Nanobody design against a CoA binding domain protein from Bacillota

Target sequence: MTIQQALDQKVWAVIGATDKTEKFGYKIYKCLKDHGYEVYPVNPNVAEVDGDKCYSSLSALPVVPAVVDFVVPESAGLAALDECKELGISTVWLQPGADKPSVVEKAHALNLHVIQDCVLVQLP

Starting nanobody, numbered sequentially along the chain: QVQLVETGGGLVQPGGSLRLSCTASGFINEDEWSYWVRQAPGKGLEWLSGINYDGSVTSYARSVKGRFTISRDNAKNTLYLQMNSLQPDDTAVYFCVKLDVFGGLEHFAMYWGQGTQVTVSS

Modelled complex:
């Protein structure tokens, strides 16, 4: 899976999206939404992001996303990878700071397609 | 204050090579990513290549893969782009971009250089 192949996928989820407009997780969610993706915010501590319902987990989503964007610390990232595997999600996009070696290694061990990059750079 | 300065641009014939450099000054956190981006006349921004802080991960746009090589020398605080097999369509202003993520993924800053012109013509 290349960066362009991932960006060609319609349905995304952002783990670590937040309602605080100055934060990285908000900017990433908003960027994908503004570029026309069907994007779902996931954060157990947030009810809405940019006026959209925020989901407590990937399993709570109404659809299975093609790409999951990770904007979470290492421990939450490791847990979310297990959830991706259980749900049949094959592609994970690890933002800068969410791509700790342990997270990358686990994603590869689970046979997930791993992208390490930033959507803010890819979708100016 | 962070400042990025690109050098190494210029005029080159088709098939030629150039090496761009980007020197950073000021403080940038450990999880910083660096990128090369270009803008051809009358076109939008085109992402070309990215590299993480320690260079263990690199990525390339399809248009430059196999011809361009990103690298970094952290001791010199410098990012490089080796450009080989240049063609007229590579004519553009080339920008160095650094994405600094800090505060446990709470915050980010994106820094841009002023750009360096690369012109490929016979």
């Amino acid at each position: 899976m290349t960066i362009q192949q991932a960006l060609d996928q319609k349905v995304w989820a952002v783990i670590g999206a937040t309602d605080k407009t100055e934060k990285f997780g908000y900017k990433i969610y908003k960027c994908l939404k503004d570029h026309g993706y069907e994007v779902y915010p996931v954060n157990p501590n947030v009810a809405e992001v940019d006026g959209d319902k925020c989901y407590s987990s990937l399993s709570a989503l109404p659809v299975v996303p093609a790409v999951v964007d990770f904007v979470v610390p290492e421990s939450a990232g490791l847990a979310a990878l297990d959830e991706c595997k259980e749900l049949g999600i094959s592609t994970v996009w690890l933002q800068p700071g969410a791509d700790k070696p342990s997270v990358v290694e686990k994603a590869h061990a689970l046979n997930l397609h791993v992208i390490q990059d930033c959507v803010l750079v890819q979708l100016p | 204050q962070v400042q990025l300065v690109e050098t190494g641009g210029g005029l080159v014939q088709p098939g030629g090579s150039l090496r761009l450099s980007c020197t950073a000054s000021g403080f940038i956190n450990e999880d910083e990513w660096s990128y090369w981006v270009r803008q051809a006349p009358g076109k939008g921004l085109e992402w070309l290549s990215g590299i993480n802080y320690d260079g263990s991960v690199t990525s390339y746009a399809r248009s430059v893969k196999g011809r361009f090589t990103i690298s970094r020398d952290n001791a010199k605080n410098t990012l490089y782009l080796q450009m080989n097999s240049l063609q007229p369509d590579d004519t553009a202003v080339y920008f160095c971009v650094k994405l600094d993520v800090f505060g446990g993924l709470e915050h980010f800053a994106m820094y841009w250089g002023q750009g360096t012109q690369v012109t490929v013509s016979s």

Nothing here is measured in a lab: both the structures and the outcomes are computed predictions.

1. Asp31Leu/Phe108Ser ranks about level with the starting design, which remains the reference. In CDR1, Asp31 forms a salt bridge with the target's Lys100, a residue that leucine only grazes. In CDR3, Phe108 lies against target Phe24, Lys27 and Leu120, while serine keeps the Phe24 contact and hydrogen bonds to Lys27. The new polar interactions may offset the losses, or the original side chains may contribute little.

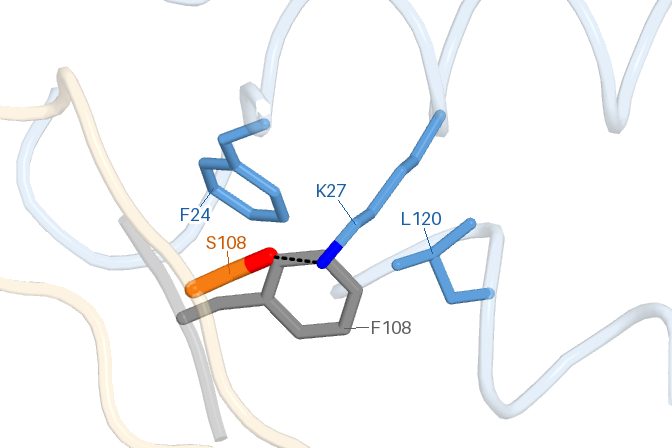
Phe108Ser beside target Phe24, Lys27 and Leu120, with the old side chain in gray, the new one in orange and target residues in blue. Only one of the repeated predictions is pictured each time, with dashes for its possible hydrogen bonds; some don't hold up in repeat predictions, and the text doesn't count them.

2. Asp31Ser/Tyr35Arg ranks far lower. In the reference, binder Tyr35 hydrogen bonds to target Asp117 and rests against both Asp117 and Val121. The candidate cannot be placed reliably, so its contacts are unknown. Since the first candidate tolerates losing Asp31, the tyrosine replacement is the likelier cause, though it is not tested alone.

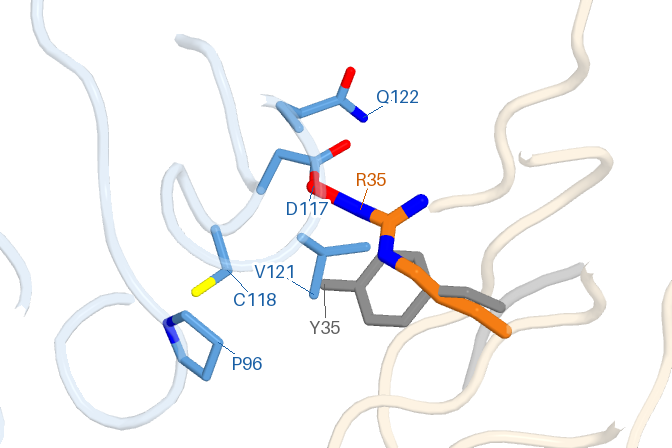
Tyr35Arg with target Pro96, Asp117, Cys118, Val121 and Gln122.

3. Trp33Phe/Leu105Gly leaves the ranking essentially unchanged and is not kept. The smaller ring at CDR1 position 33 still meets target Pro96 and Gln116 but no longer Asp117. In CDR3, glycine gives up leucine's fit against target Phe24, Val72, Pro73, Gly97 and Ala98. Compensation may come from elsewhere: binder Glu30 pairs with target Lys100 and binder Tyr35 hydrogen bonds to the backbone of target Cys118, although binder Glu32 also approaches the like charge of target Asp99.

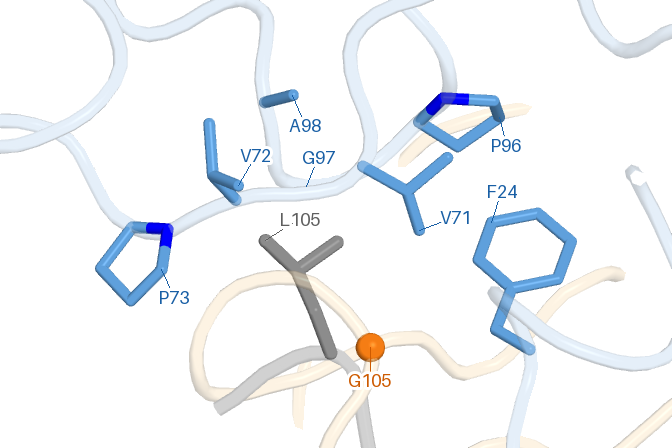
Leu105Gly with the target patch around Phe24, Val72, Pro73, Gly97 and Ala98.

4. Phe108Tyr/Met110Tyr is a predicted loss. Of these CDR3 residues, Tyr108 stays against target Phe24 and Lys27 but leaves Leu120, while Tyr110 keeps methionine's contact with target Leu120 and adds Val121. In the binder framework, Leu45 comes away from target Pro124 and Trp47 from target Ile3. The added bulk may be nudging the framework off the surface.

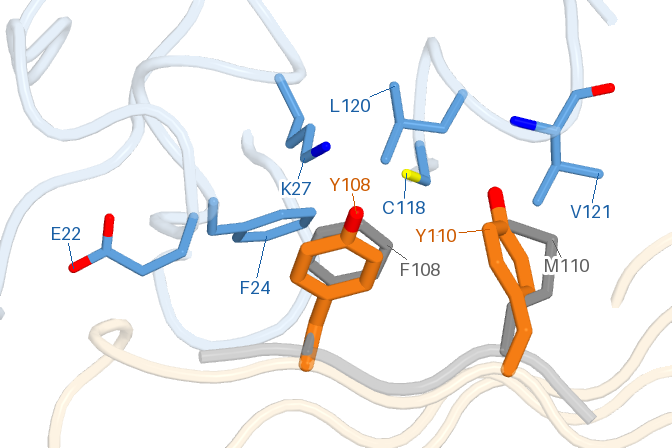
Phe108Tyr/Met110Tyr near target Phe24, Lys27, Leu120 and Val121.

5. Asp31Arg/Ser59Leu ranks worse. The reference has Asp31 paired with target Lys100, and Ser59 in CDR2 just brushing target Ile3 and Asp117. Arginine could repel that lysine and leucine could crowd its neighbors, but the modelled complex is too uncertain to support either explanation.

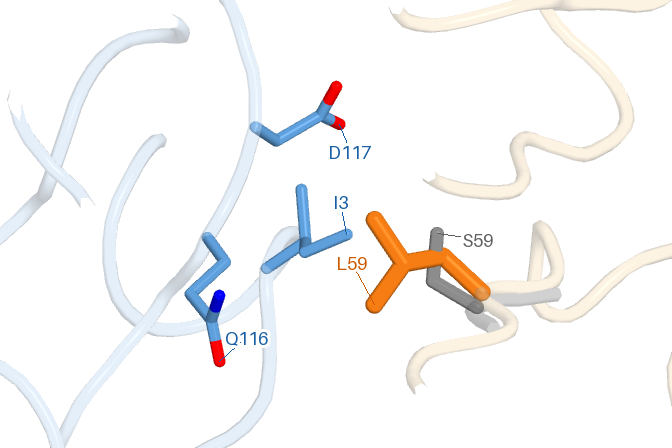
Ser59Leu with target Ile3, Gln116 and Asp117.

6. Ser59Val/Glu106Lys roughly ties with the reference, which stays. Glu106 in CDR3 makes a salt bridge to target Lys23 and a main-chain hydrogen bond to target Phe24; lysine loses both and only skims Lys23. The nanobody shifts, bringing Val59 onto target Val121, Tyr35 onto target Pro96 and Cys118, and Trp47 onto target Leu120. Meanwhile, binder Trp33 leaves target Gln116 and Asp117, and binder Tyr35 loses its hydrogen bond. The rearrangement seems to recover about as much as it costs.

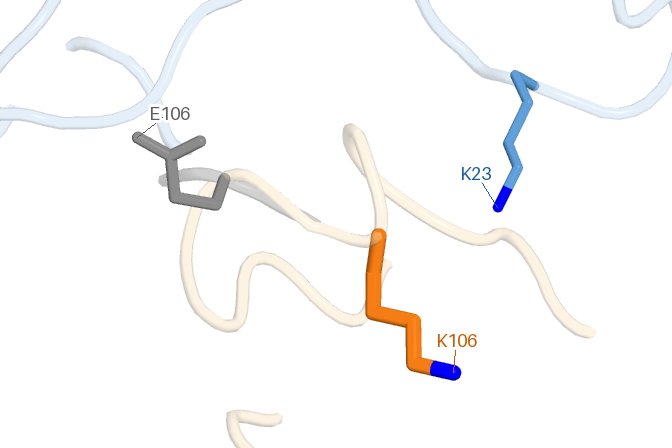
Glu106Lys beside target Lys23, with the old binder superimposed on the new pose.

7. Leu105Phe makes no real difference to the ranking and is not adopted. The ring covers the same largely nonpolar patch as leucine and extends to target Val71, while binder Trp33 picks up a hydrogen bond to target Asp99. These extra contacts bring no evident benefit.

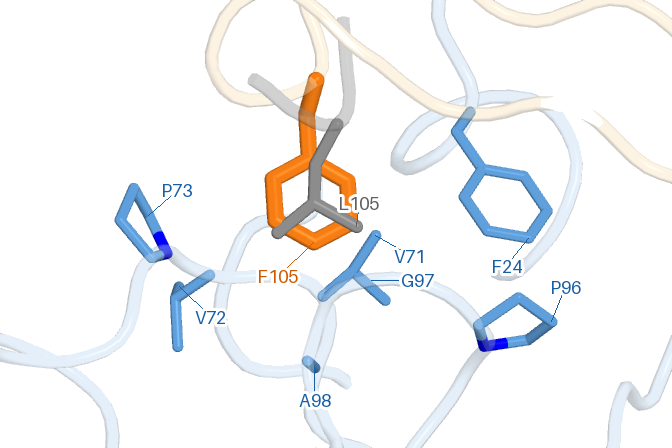
Leu105Phe among target Phe24, Val71, Val72, Pro73, Gly97 and Ala98.

8. Trp33Arg is predicted to bind more tightly and becomes the reference. Tryptophan lies across target Pro96, Gln116 and Asp117. Arginine retains the Pro96 contact, forms a salt bridge with target Asp99 and hydrogen bonds to the backbone of Gln116. This replacement stands alone, so the gain belongs to it. Arginine probably suits the site because its aliphatic stem can rest on the proline while its positive tip meets an acidic loop.

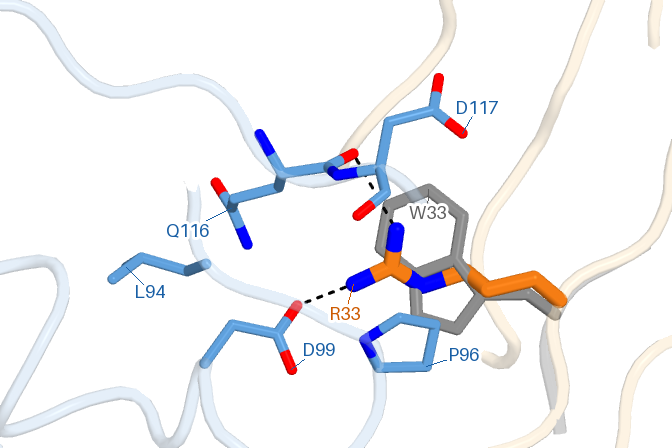
Trp33Arg with target Leu94, Pro96, Asp99, Gln116 and Asp117.

9. Met110Tyr ranks lower than the new reference. Methionine sits against target Leu120, whereas tyrosine settles on Val121 instead. The framework contacts with target Pro124 and Ile3 vanish, as in candidate 4, and binder Tyr35 no longer lies against target Asp117. A rigid ring here appears to disturb how the neighboring surface is seated.

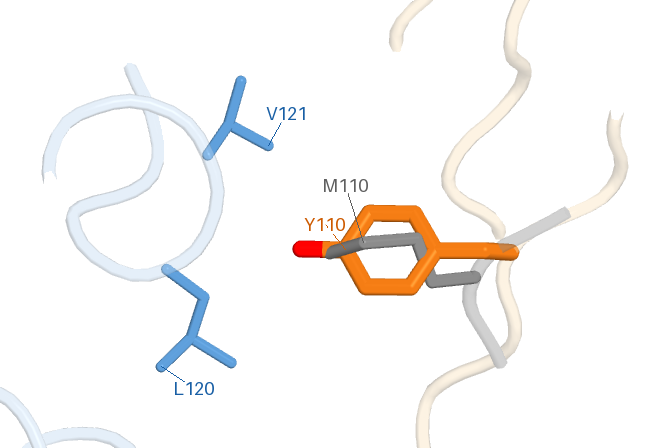
Met110Tyr next to target Leu120 and Val121.

10. Arg33Tyr/Phe108Val ranks higher, and both replacements carry forward. Tyr33 exchanges the salt bridge to target Asp99 for a hydrogen bond and lays its ring against target Pro96 and Gln116. Val108 keeps target Phe24 but drops Lys27 and Leu120. A compact side chain may let CDR3 settle more comfortably, although this pair cannot show which replacement is responsible.

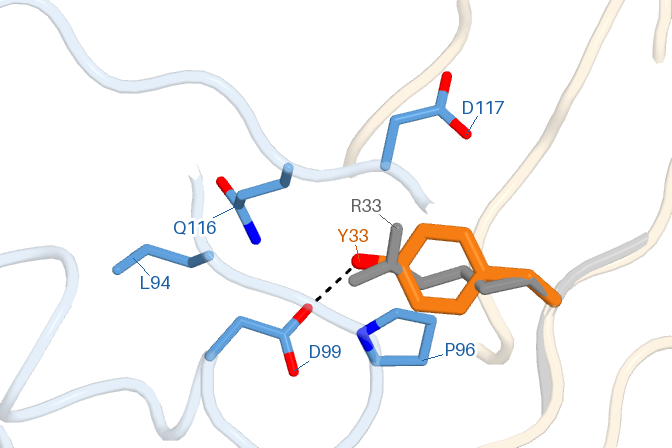
Arg33Tyr with target Leu94, Pro96, Asp99, Gln116 and Asp117.

11. Asn52Gly/Met110Ile is predicted to bind more weakly. CDR2 position 52 has no lasting contact with the target before or after, and isoleucine meets target Leu120 just as methionine does, so the contacts do not explain the loss. A looser CDR2 or an awkward fit of the branched isoleucine are both possible.

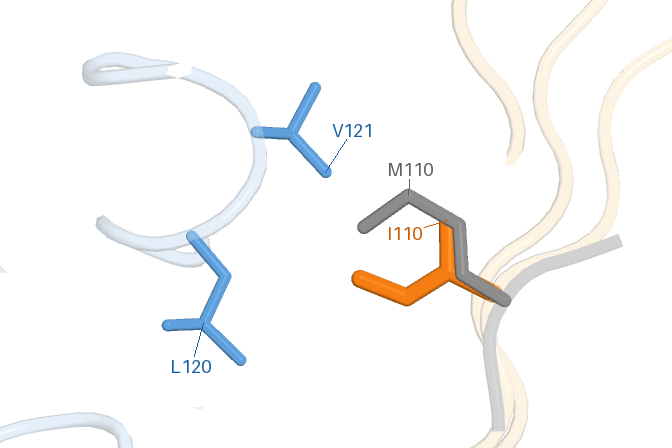
Met110Ile next to target Leu120 and Val121.

12. Tyr33His/His107Ser gives a large predicted loss. His33 still touches target Pro96 and hydrogen bonds to Asp99, but no longer rests on Gln116. In CDR3, His107 lightly brushes target Glu22, Lys23 and Phe24, and serine makes no persistent contact. These changes look too modest to explain the drop, but they show that a hydrogen bond to target Asp99 does not by itself secure the ranking.

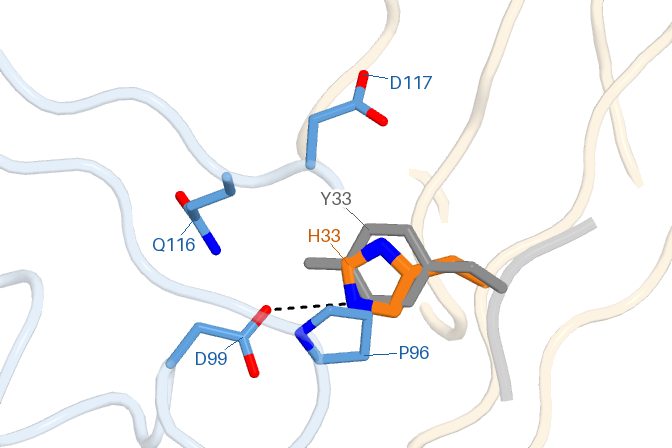
Tyr33His with target Pro96, Asp99, Gln116 and Asp117.

13. Tyr35Trp/Glu106Tyr ranks far worse. No dependable binding geometry emerges, so any explanation rests on the reference. Tryptophan lacks the hydroxyl that tyrosine offers target Asp117, and Tyr106 lacks the charge that pairs with target Lys23. Candidate 6 tolerates losing Glu106 and candidate 2 also falls sharply without Tyr35, which points toward position 35.

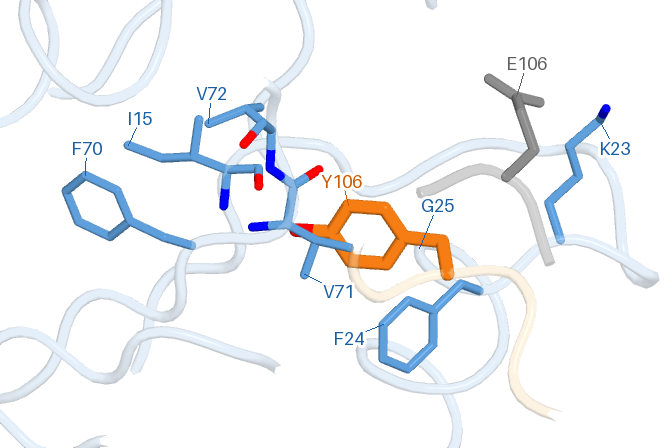
Glu106Tyr near target Lys23, Phe24, Gly25 and Val71, with the candidate superimposed on the earlier design's pose.

14. Asp31Asn/Tyr33Arg is a predicted gain and takes over as the reference. Asn31 stays against target Gly97 but gives up the salt bridge to target Lys100, which binder Glu30 now supplies. Arg33 keeps target Pro96, leaves Gln116 and restores the salt bridge to Asp99. CDR1 thus pairs with both charges on this target loop, a plausible source of the gain. Arginine's return also suggests that Val108 helps in candidate 10, though the accompanying Asn31 leaves that uncertain.

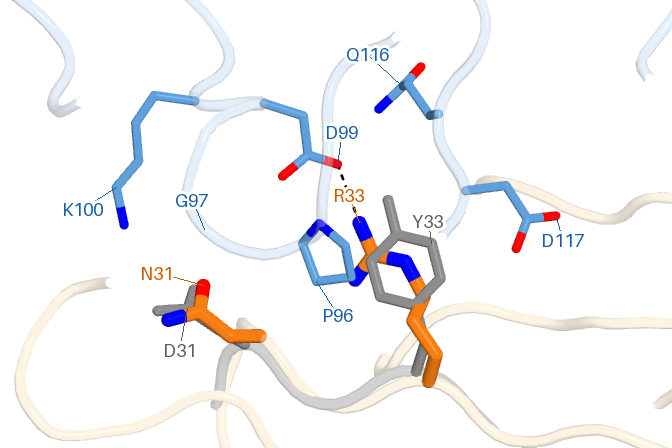
Asp31Asn/Tyr33Arg with target Pro96, Gly97, Asp99, Lys100 and Gln116.

15. Phe102Tyr/Leu105Phe ranks on a par with the reference and is not kept. Neither ring at CDR3 position 102 engages the target consistently. Phe105 again reaches target Val71, and it takes over the main-chain hydrogen bond to target Phe24 from binder Glu106. Binder Leu99 also meets target Val121, and Val108 meets target Lys27, without a net gain.

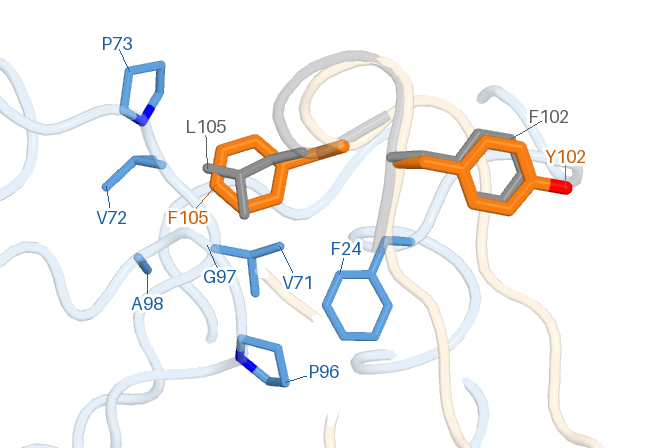
Phe102Tyr/Leu105Phe with target Phe24, Val71, Val72, Pro73 and Gly97.

16. Val101Phe/Met110Tyr is predicted to bind far more weakly. In the reference, CDR3 Val101 nestles against target Phe24 and Pro96, and Met110 against target Leu120. The candidate's placement is too uncertain to read contacts from. Met110Tyr is already unfavorable alone, and the steeper fall suggests that position 101 may also lack room for a ring.

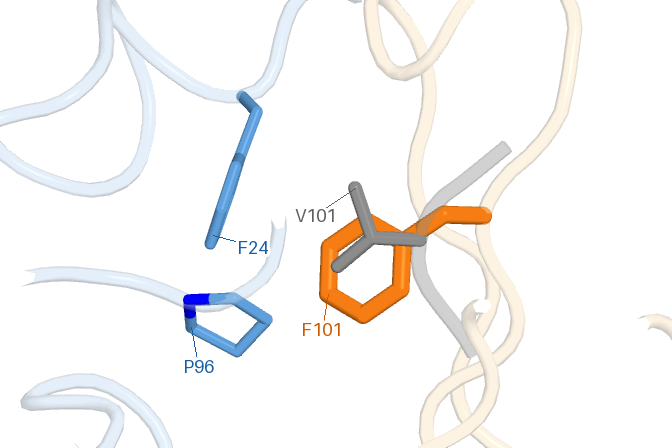
Val101Phe with target Phe24 and Pro96.

17. Gly104Asp/Leu105Phe comes out about even, so the reference stands. Gly104 in CDR3 has no stable target contact, and aspartate only just reaches target Pro73. Phe105 once more adds target Val71 and takes over the backbone bond to Phe24, while binder Val108 gains target Lys27. Leucine apparently already gets most of what this patch offers.

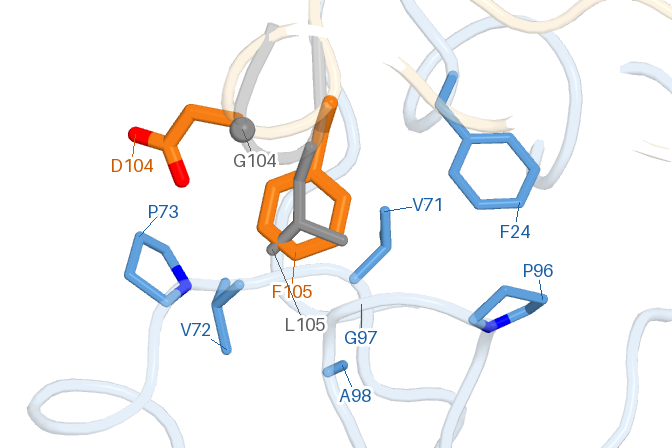
Gly104Asp/Leu105Phe with target Phe24, Val71, Val72, Pro73 and Ala98.

The best design is candidate 14. It carries Asp31Asn/Trp33Arg/Phe108Val relative to the starting nanobody, ranks far higher than that start and has a confidently predicted interface.

Its sequence: QVQLVETGGGLVQPGGSLRLSCTASGFINENERSYWVRQAPGKGLEWLSGINYDGSVTSYARSVKGRFTISRDNAKNTLYLQMNSLQPDDTAVYFCVKLDVFGGLEHVAMYWGQGTQVTVSS

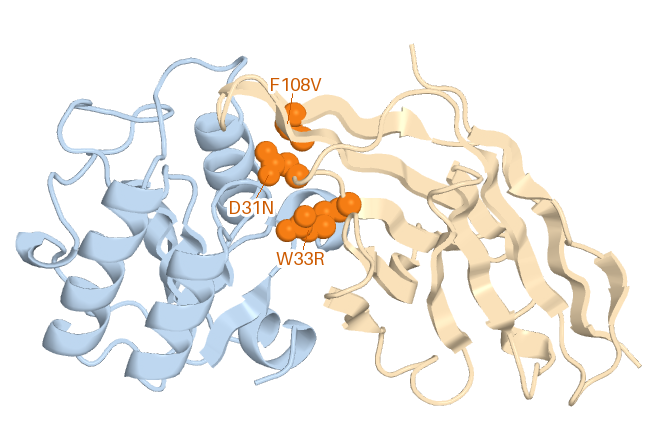
The whole final complex, with the target in pale blue, the binder in pale orange and the side chains of Asp31Asn/Trp33Arg/Phe108Val as orange spheres.

For this target, the predictions favor a CDR1 that complements the loop from target Pro96 to Lys100. The clearest case is arginine at binder position 33, resting on target Pro96 and pairing with Asp99. Tyrosine also serves there, while the histidine candidate ranks far lower. A neutral Asn31 fits alongside, with binder Glu30 answering target Lys100. Binder Tyr35 looks worth keeping for its hydrogen bond to target Asp117, which binder Ser59 also bonds to in the final model. Both candidates without that tyrosine fall sharply, though each carries a second replacement.

In CDR3, the predictions favor moderately sized hydrophobic side chains: Leu99 against target Pro96 and Cys118, Val101 against target Phe24 and Pro96, Val108 against target Phe24 and Leu120, and a flexible Met110 against target Leu120. Binder Leu105 and Glu106 make good contacts but appear replaceable, and enlarging position 105 brings no advantage. The best-supported thing to avoid is tyrosine at 110, which costs the modelled contacts of framework Leu45 and Trp47 with target Pro124 and Ile3. On weaker evidence, the predictions also disfavor a ring at binder position 101 and a positive charge at 31.